A glutamate in a surface loop, next to an asparagine and a glycine, marked the centre of this site on serine O-acetyltransferase from Lactobacillaceae. The binder was a nanobody of 118 residues. Structures and outcomes alike were computed, and none was measured in a laboratory.

Target sequence: MEPIRIGILNLMQNKIETMHNFQKALDLDNVELTFYYSATRYVDRVLDSEITDNMRPLDLEEIKNLDGFIISGSPVEKLDFPQVSYFDEINDLIDQLNQTDIPQLYVCWGAMAALNRIYNIQKKLLPHKVFGIFQNQILKDSKYLENISDNFPAPHARYAEMDHEEMQNNPHLSIKAISENGLLTLAEAVDKNQTFIFSHLEYQKDGLDKEYRRELASPKAKQPLPALNYYSPLDKKPTFAWKQTQLNFYHNWLQSVSEYKLTTC

Starting nanobody: QVQLVESGGGLVQPGGSLRLSCVASGFPVDEHTMNWFRQAPGKEREFVAGVANFDDFTYYADSVKGRFTVSRDDAKNTVYLQMNSLKPEDTGVYYCKRAPTVDAPALWGQGTQVTVSS

Co-folded model of the target and the binder:
């Protein structure tokens, strides 16, 4: 049986950690992952061999050989879209994916970029970083939430949100889940195989702790706060409350890719 | 002392209406995301409706959308749940919840009973 081929554009700062996160989340038999980095961002730059041995520059000609595509988050939420150096490249990718029927998963900032490009939804900065493990409420049935109970835990780590009225009132979009703090968790296109996940479900147990540590080390950080509801009160160590949510969500998405491949062969 | 107190529950016939109130004390209700949950006997609490603090966005479980309306009265420091076209499956204890923030833990009210029966 031919493998399911998933392309992943990795826009995160911590590229190797992010690659391992997706490898673990998508760890199923007969799945082949190809990782890309922004060609525009890294033109004429020397990259570490660890990156070039495991990832290749984005090449839009390769999309025709893929059964599904994922665009990761990115640490550029505070920038307006035109200020992002690789934004034109991402828009070309989103436009090409929008012309296909392959399943597309857009993660966090990747979801914001795709919603802006395809559906003209505006991005807004939040007054404070949303950072922690939150309970999430299911508003409508979704095949990507099969075997996931209402009030499910998921990590949120972001500075931005999409305009809620534009999301709610767009007839081509369906909001499937909202966090207990009133923020988007999961949305889907009504008539296309496009999934927008605002939670970093791909993070492993220590992902929020590592993000907190990176912000503490940043010279621009203004006393960042640790992730809410994340450290055990007993031993002060990270908890992995979303592990089952991660496994079920990504298995459900992979199932949809498999079903699409079978119906189009 | 911070607290949430629900009221307005009662016995109503199918197709009837009730309006629940959740009065907040010790904090301003408009600075927090506020949610309504319900719990039927022998079942887990389930989400009903909510209102976000930063843009007043309202959101509803599919089972109640179009029949229930959540609103907030900042002057009375109160959140309301208007329940129309009530069905027997809406029966349960209804709880008001303040969502947690970095500065404040989640807060639950004591609940108010709603019974829809002919």
């Amino acid at each position: 049986m031919e493998p399911i081929r998933i392309g992943i554009l990795n826009l995160m700062q911590n590229k190797i950690e992010t690659m391992h996160n997706f490898q673990k989340a998508l760890d199923l038999d007969n799945v082949e992952l190809t990782f890309y980095y922004s060609a525009t961002r890294y033109v004429d730059r020397v990259l570490d061999s660890e990156i070039t041995d495991n990832m290749r520059p984005l090449d839009l000609e390769e999309i025709k050989n893929l059964d599904g595509f994922i665009i990761s988050g990115s640490p550029v939420e505070k920038l307006d879209f035109p200020q992002v150096s690789y934004f034109d490249e991402i828009n070309d990718l989103i436009d090409q994916l929008n012309q296909t029927d392959i399943p597309q998963l857009y993660v966090c900032w990747g979801a914001m970029a795709a919603l802006n490009r395809i559906y003209n939804i505006q991005k807004k900065l939040l007054p404070h970083k949303v950072f922690g493990i939150f309970q999430n409420q299911i508003l409508k049935d979704s095949k990507y939430l099969e075997n996931i109970s209402d009030n499910f835990p998921a990590p949120h780590a972001r500075y931005a949100e999409m305009d809620h009225e534009e999301m709610q009132n767009n007839p081509h979009l369906s909001i499937k889940a909202i966090s207990e703090n009133g923020l988007l968790t999961l949305a889907e296109a009504v008539d296309k195989n496009q999934t927008f996940i605002f939670s970093h479900l791909e993070y492993q147990k220590d992902g929020l702790d590592k993000e907190y540590r990176r912000e503490l080390a940043s010279p621009k950080a203004k006393q960042p706060l640790p992730a809410l509801n994340y450290y055990s009160p007993l031993d002060k160590k990270p908890t992995f409350a979303w592990k089952q949510t991660q496994l079920n969500f990504y298995h459900n998405w992979l199932q949809s890719v498999s079903e699409y491949k079978l119906t189009t062969c | 002392q911070v607290q949430l107190v629900e009221s307005g529950g009662g016995l109503v016939q199918p197709g009837g209406s009730l309006r629940l109130s959740c009065v907040a004390s010790g904090f301003p209700v408009d600075e927090h995301t506020m949610n309504w949950f319900r719990q039927a006997p022998g079942k887990e609490r389930e989400f009903v409706a909510g209102v976000a603090n930063f843009d007043d966005f309202t959101y509803y479980a599919d089972s109640v959308k179009g029949r229930f309306t959540v609103s907030r009265d900042d002057a009375k420091n109160t959140v309301y749940l208007q329940m129309n076209s009530l069905k027997p499956e809406d029966t349960g204890v209804y709880y008001c919840k303040r969502a947690p923030t970095v500065d404040a833990p989640a807060l639950w009210g004591q609940g108010t009973q709603v019974t829809v029966s002919s």

Numbering runs sequentially along each chain, without an antibody scheme. Every residue named here with a number above 118 belongs to the target, and the rest belong to the binder.

The central glutamate was Glu180. At the start, binder Lys97 formed a salt bridge with it, Asn35 hydrogen-bonded to its backbone, and Pro100 lay against it. Nearby, the binder's CDR2 loop met target His164 and Gln168, while CDR3 reached Leu225 and Leu228. Each candidate was made from, and compared with, the best design so far, called the working design.

## Candidate 1: position 54

The first mutation put histidine in place of Phe54, a CDR2 residue resting on target His164 and Leu183. Predicted binding was essentially unchanged, and phenylalanine stayed. The histidine lay against Pro127 instead, and the backbone of binder Thr58 gained a hydrogen bond to Gln168. These contacts may have offset those lost.

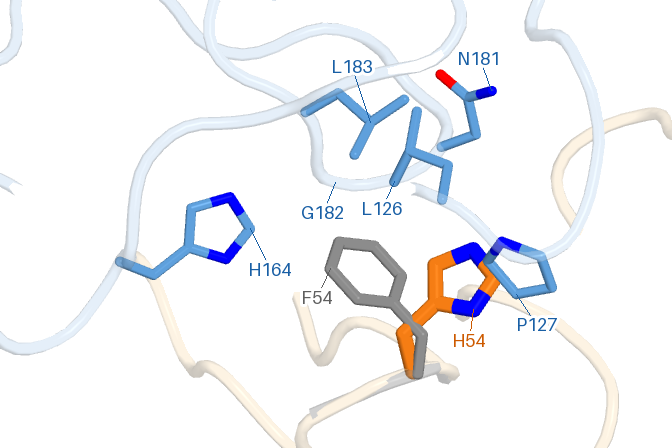
Histidine in place of Phe54 near target Pro127, His164 and Leu183, with the old side chain gray, the new one orange and target residues blue. Throughout, dashed lines are the polar contacts of just the one model drawn; the discussion ignores those that don't recur across predictions.

## Candidate 2: position 33

Aspartate was tried in place of Thr33, which sat in CDR1, touching target Asn181 and hydrogen-bonding to its backbone. The result was a large predicted loss, and the model could not place the binder with confidence. A carboxylate is costly to strip of water, and this one would probably have sat uncomfortably near Glu180.

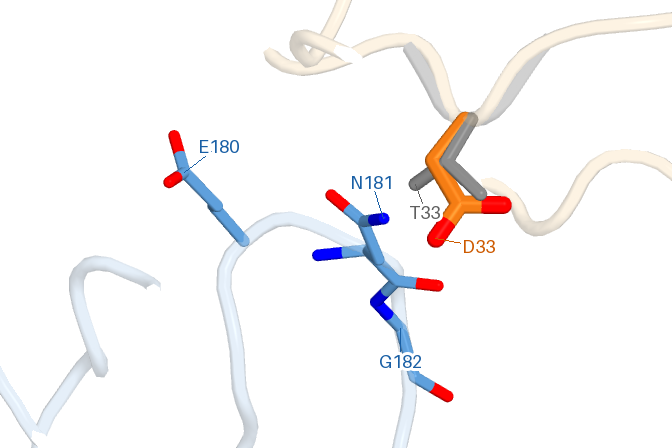
Aspartate in place of Thr33, laid onto the earlier pose beside target Glu180, Asn181 and Gly182.

## Candidate 3: position 33

Next came valine in place of Thr33, the same hydrogen-bonding partner of Asn181. This candidate was a poorer predicted binder. Valine still touched Asn181 but made no hydrogen bond. Because it has nearly threonine's shape, with a methyl replacing the hydroxyl, the comparison suggested that the hydroxyl mattered.

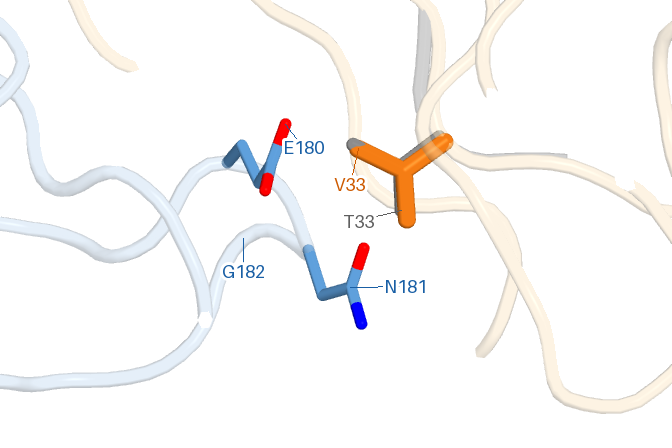
Valine in place of Thr33, with target Glu180, Asn181 and Gly182.

## Candidate 4: position 99

In CDR3, isoleucine went in place of Ala99, whose methyl rested on target Asn181. Predicted binding was reduced. The binder shifted, bringing isoleucine against Gln137 and Asn53 against Asn181. Thr33 traded its hydrogen bond to Asn181 for one to the Glu180 backbone, and Asn35 turned from Glu180 to Gln137. The branched side chain was probably too large for the original arrangement.

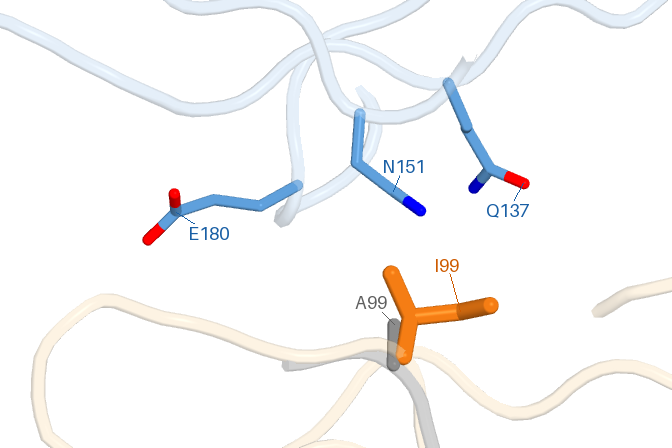
Isoleucine in place of Ala99, with the old binder laid onto the new pose near target Gln137, Asn151 and Glu180.

## Candidate 5: position 57

This candidate carried tyrosine in place of Phe57, the CDR2 ring lying against target His164 and Gln168. Predicted binding was greatly reduced. Tyrosine touched the same residues, so the contacts did not explain the loss. One possibility is that its hydroxyl was buried without a partner.

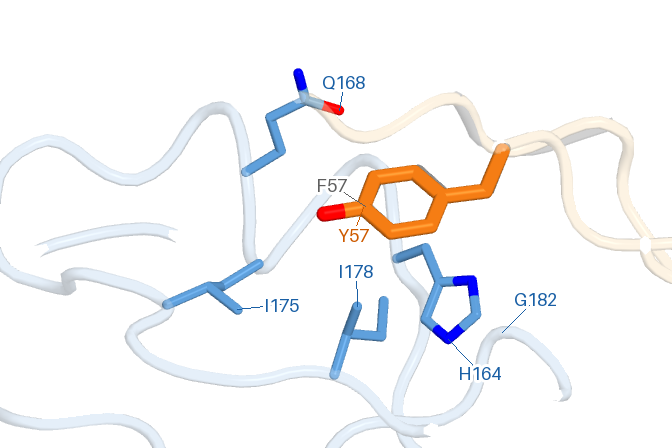
Tyrosine in place of Phe57, among target His164, Gln168, Ile175 and Ile178.

## Candidate 6: position 33

Serine was put in place of Thr33, at the contact with target Asn181 and its backbone. The mutation was predicted to improve binding and entered the working design. Serine kept threonine's interactions, while Ala99 now also touched Glu180. Shedding the methyl while retaining the hydroxyl may have let the target loop settle closer.

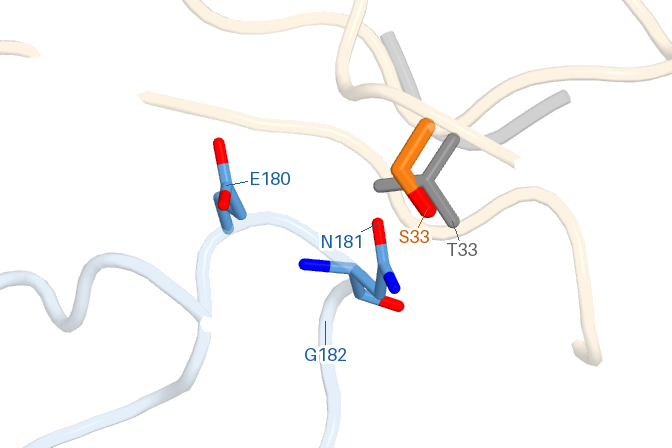
Serine in place of Thr33, beside target Glu180, Asn181 and Gly182.

## Candidate 7: positions 30, 101 and 106

Three mutations came together: serine in place of Asp30, serine in place of Thr101 and glutamate in place of Ala106. Thr101 had grazed target Leu228, and the others had no lasting contact. The set gave a predicted gain and was carried forward.

Ser30 stayed clear, Ser101 still grazed Leu228, and Glu106 sat near the like-charged Glu180, normally a drawback. Elsewhere, binder Tyr59 gained hydrogen bonds to the backbone of Glu180 and Gly182, and Phe54 reached Lys124. The benefit may have been indirect, and no single mutation could be credited.

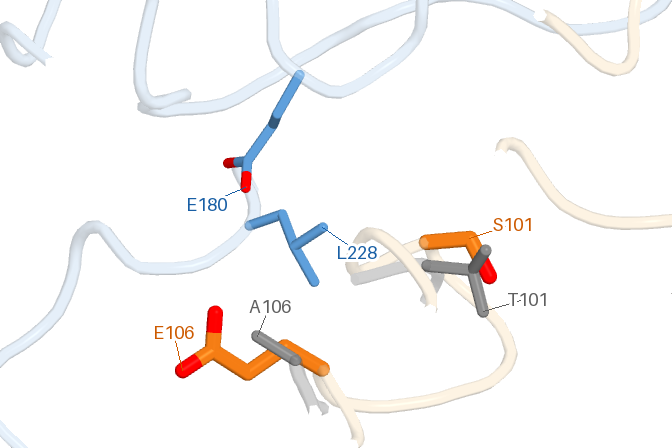
Serine in place of Thr101 and glutamate in place of Ala106, with target Glu180 and Leu228.

## Candidate 8: positions 55, 59, 99 and 101

This candidate combined histidine in place of Asp55, asparagine in place of Tyr59, glutamine in place of Ala99 and tryptophan in place of Ser101. Asp55 had hydrogen-bonded to target His164. Tyr59 had touched Leu139 and Ile178 and bonded to the Glu180 and Gly182 backbone. Ala99 had rested on Glu180 and Asn181, and Ser101 had brushed Leu228.

Predicted binding was severely impaired, with no reliable binding geometry. Shortening residue 59 and enlarging residue 99 were both plausible causes, but the effects could not be separated.

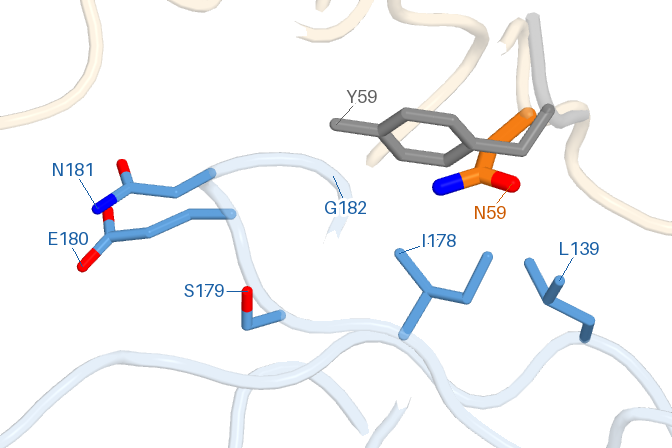
Asparagine in place of Tyr59, laid onto the earlier pose near target Leu139, Ile178, Glu180 and Gly182.

## Candidate 9: position 99

Histidine alone went in place of Ala99, which lay against target Glu180 and Asn181. A large predicted loss followed, again without a trustworthy pose. Together with the isoleucine result, this suggested little room beside the target loop for more than a methyl.

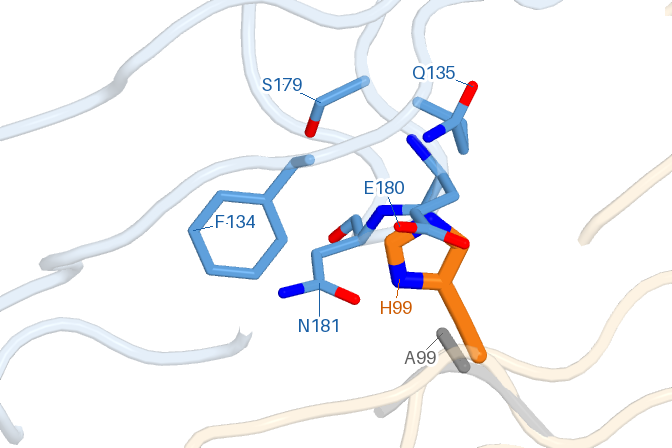
Histidine in place of Ala99, laid onto the earlier pose near target Phe134, Glu180 and Asn181.

## Candidate 10: positions 35, 52 and 101

The mutations were lysine in place of Asn35, glycine in place of Ala52 and isoleucine in place of Ser101. Asn35 had bonded to the target's Glu180 backbone, Ala52 had touched Gly182, and Ser101 had skimmed Leu228. The candidate was a much poorer predicted binder.

Lysine hydrogen-bonded to Gln137 and the backbone of Ser179 and Glu180, and isoleucine only skimmed Leu228. Gly52, however, lost touch with the target, and Tyr59 lost its hydrogen bonds. Lysine's new bonds apparently did not compensate for a disturbed fit around the loop.

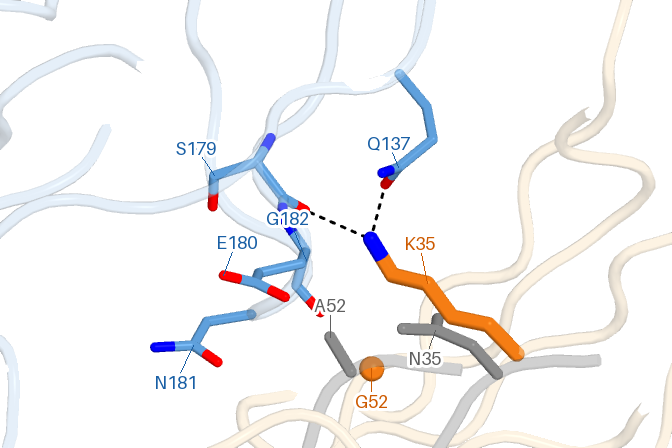
Lysine in place of Asn35 and glycine in place of Ala52, with target Gln137 and the stretch from Ser179 to Gly182.

## Candidate 11: positions 53, 56, 102 and 103

Here the binder received tryptophan in place of Asn53, glycine in place of Asp56, tyrosine in place of Val102 and arginine in place of Asp103. Only Val102 had a persistent contact, with target Leu225. Predicted binding was improved, and all four mutations joined the working design.

Trp53 lay against Pro127 and His128. Tyr102 covered Leu225 and Leu228 and hydrogen-bonded to the backbone of Phe131 and Pro226. Phe54 left Lys124 and settled against His164, Gly182 and Leu183, while Gly56 and Arg103 made no regular contact. The new rings plausibly helped by burying more surface, though removing two negative charges could also have contributed.

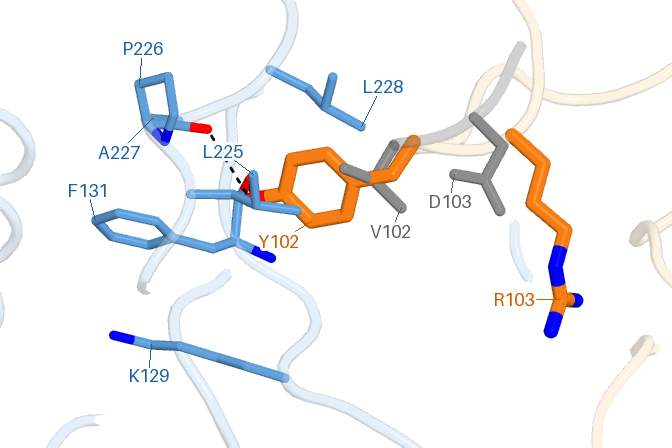
Tyrosine in place of Val102 and arginine in place of Asp103, near target Phe131, Leu225, Pro226 and Leu228.

## Candidate 12: position 57

Valine was tested in place of Phe57, which by now touched target His164, Gln168 and Ile178. It was predicted to impair binding greatly. Valine reached only His164. Tyr59 gave up its bond to Glu180 and engaged His164, Phe54 left Gly182, and the Thr58 backbone bonded to Gln168. The phenyl ring had probably both filled this space and held its neighbours in position.

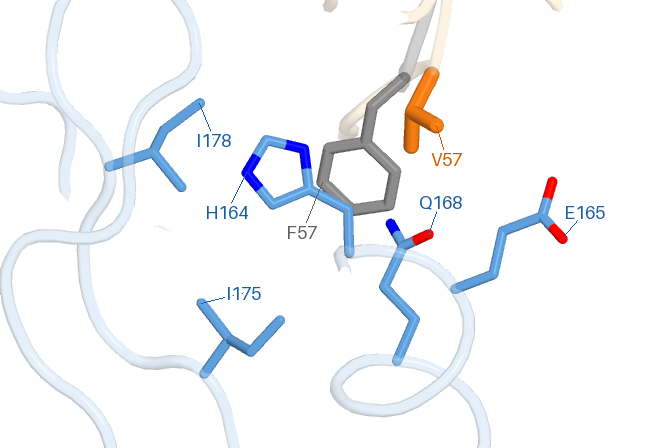
Valine in place of Phe57, with target His164, Gln168 and Ile178.

## Candidate 13: positions 54, 59, 101 and 102

This set comprised leucine in place of Phe54, arginine in place of Tyr59, leucine in place of Ser101 and glutamate in place of Tyr102. Phe54 had spanned target Leu126, Pro127, Glu161, His164, Gly182 and Leu183. Tyr59 had bridged Ile178, Glu180 and Gly182, Ser101 had grazed Leu228, and Tyr102 had covered Leu225 and Leu228 while bonding to nearby backbone.

The predicted loss was large. Leu54 retained only Leu126 and Pro127, and Arg59 kept the bond to Glu180 but not to Gly182. Leu101 and Glu102 touched His128, with Glu102 still on Leu225. Trp53 gained a bond to Asn181 and Pro100 reached Phe134, but these additions seemingly could not replace the lost aromatic contacts.

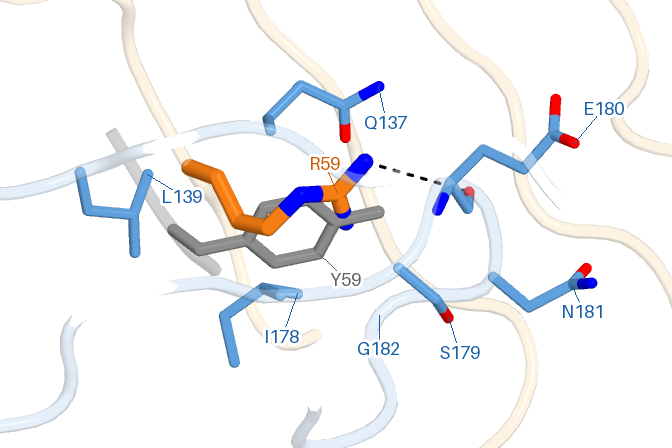
Arginine in place of Tyr59, near target Ile178, Glu180 and Gly182.

## Candidate 14: positions 52, 55, 57 and 102

Serine went in place of each of Ala52, Asp55 and Phe57, and phenylalanine in place of Tyr102. Ala52 had brushed target Asn181 and Gly182, and Asp55 had bonded to His164. Phe57 had touched His164, Gln168 and Ile178, and Tyr102 had bonded to the Phe131 and Pro226 backbone. Predicted binding was reduced.

Ser55 preserved the His164 bond, but Ser57 touched only His164, Phe102 lay on His128 and Leu225 without hydrogen bonds, and Tyr59 lost its bond to Glu180. New backbone bonds, from Ser52 to Gly182 and from Trp53 to Asn181, may have softened the cost of removing the ring at 57.

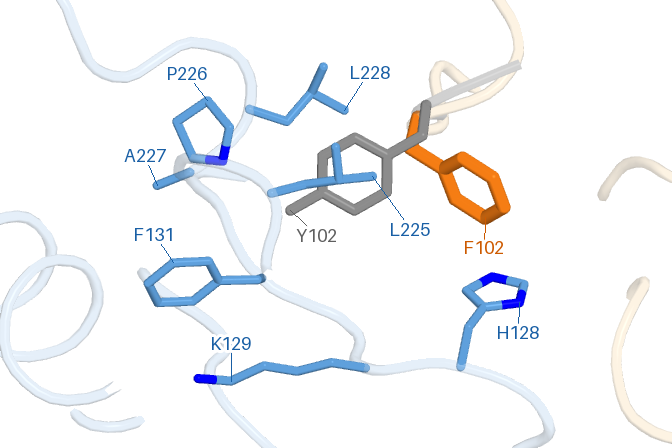
Phenylalanine in place of Tyr102, with target His128, Phe131, Leu225 and Pro226.

## Candidate 15: positions 33, 59 and 99

The binder was given proline in place of Ser33, histidine in place of Tyr59 and glycine in place of Ala99. All the original residues had contacted the target's Glu180–Gly182 loop, Ser33 and Tyr59 through hydrogen bonds. Predicted binding was sharply reduced.

Pro33 touched Asn181 without bonding, His59 reached only Leu139 and Ile178, and Gly99 made no lasting contact. Pro100 also lost its backbone bond to Asn181, and Phe57 left Ile178. The loop was probably released at several points at once.

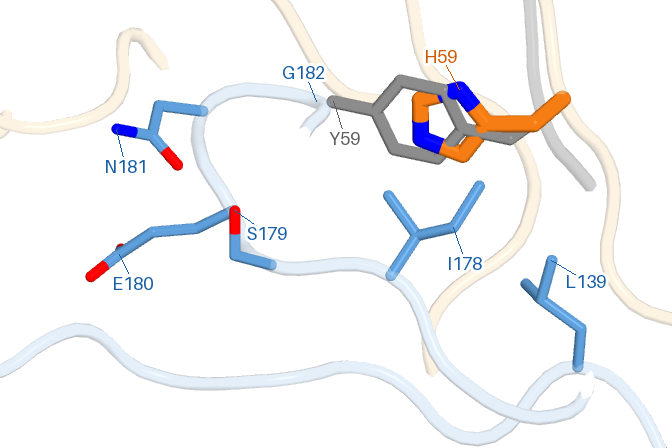
Histidine in place of Tyr59, near target Leu139, Ile178, Glu180 and Gly182.

## Candidate 16: position 102

Glutamate was introduced alone in place of Tyr102, which covered target Leu225 and Leu228 and bonded to the Phe131 and Pro226 backbone. Predicted binding was about the same, and tyrosine was retained. Glutamate kept the Leu225 contact and hydrogen-bonded to His128, perhaps a fair exchange. Tyrosine therefore appeared dispensable, and candidate 13's loss more likely involved its other mutations.

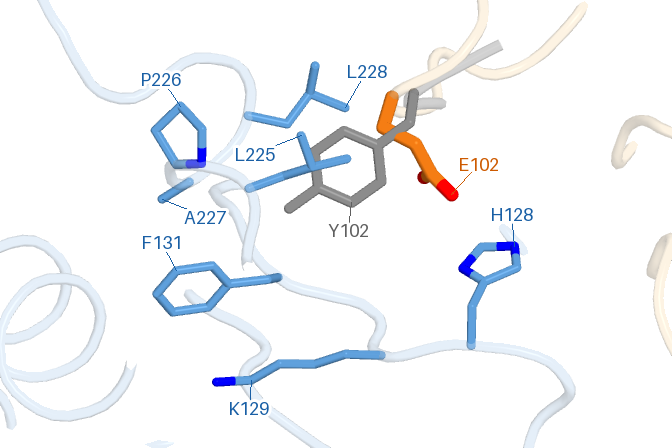
Glutamate in place of Tyr102, with target His128, Phe131, Leu225 and Pro226.

## Candidate 17: positions 31, 32, 54 and 57

The mutations were aspartate in place of Glu31, tyrosine in place of His32, glycine in place of Phe54 and tryptophan in place of Phe57. The CDR1 pair had no regular contacts, whereas the phenylalanines had covered target His164 and its surroundings. The candidate was a far poorer predicted binder.

Asp31, Tyr32 and Gly54 did not engage the target. Trp57 touched His164, Ile175, Ile178 and Gly182 and bonded to Gln168, but Tyr59 lost its bond to Glu180. Emptying position 54 or crowding position 57 could each have been responsible.

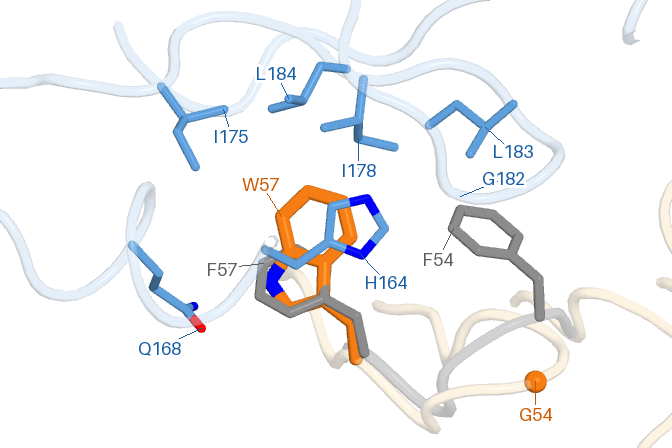
Tryptophan in place of Phe57 and glycine in place of Phe54, near target His164, Gln168, Ile178 and Leu183.

## The resulting design

Candidate 11 was the best overall, with a confidently modelled interface and a large predicted gain over the start. It carried Ser33 from candidate 6; Ser30, Ser101 and Glu106 from candidate 7; and Trp53, Gly56, Tyr102 and Arg103.

Final nanobody: QVQLVESGGGLVQPGGSLRLSCVASGFPVSEHSMNWFRQAPGKEREFVAGVAWFDGFTYYADSVKGRFTVSRDDAKNTVYLQMNSLKPEDTGVYYCKRAPSYRAPELWGQGTQVTVSS

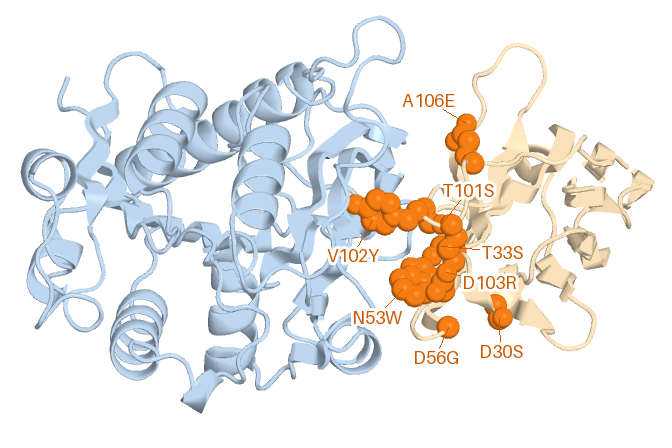
The final complex, with the target pale blue, the binder pale orange and the side chains that differ from the start as orange spheres.

## What this target wants

Above all, the predictions favored a close fit around the target's Glu180–Gly182 loop. That meant a small hydroxyl side chain at binder position 33, with serine best, and alanine at 99. Asn35, Tyr59 and the Pro100 backbone supplied further hydrogen bonds to the loop's backbone, although none was varied alone. The Lys97 salt bridge and the framework contacts of Phe47 with Gln137 and Asp62 with Leu139 persisted but were never tested.

Beside target His164, the predictions favored phenylalanine at 57, where every replacement came with a loss. Position 54 accepted phenylalanine or, early on, histidine. At the edges, Trp53 and Tyr102 belonged to a favorable set, though glutamate served about equally at 102.

The changes to avoid, by these predictions, were aspartate or loss of the hydroxyl at 33, bulk at 99, and shrinking or hydroxylating the ring at 57. New contacts also deserved caution when they came at the expense of Tyr59's hydrogen bonds to the central loop.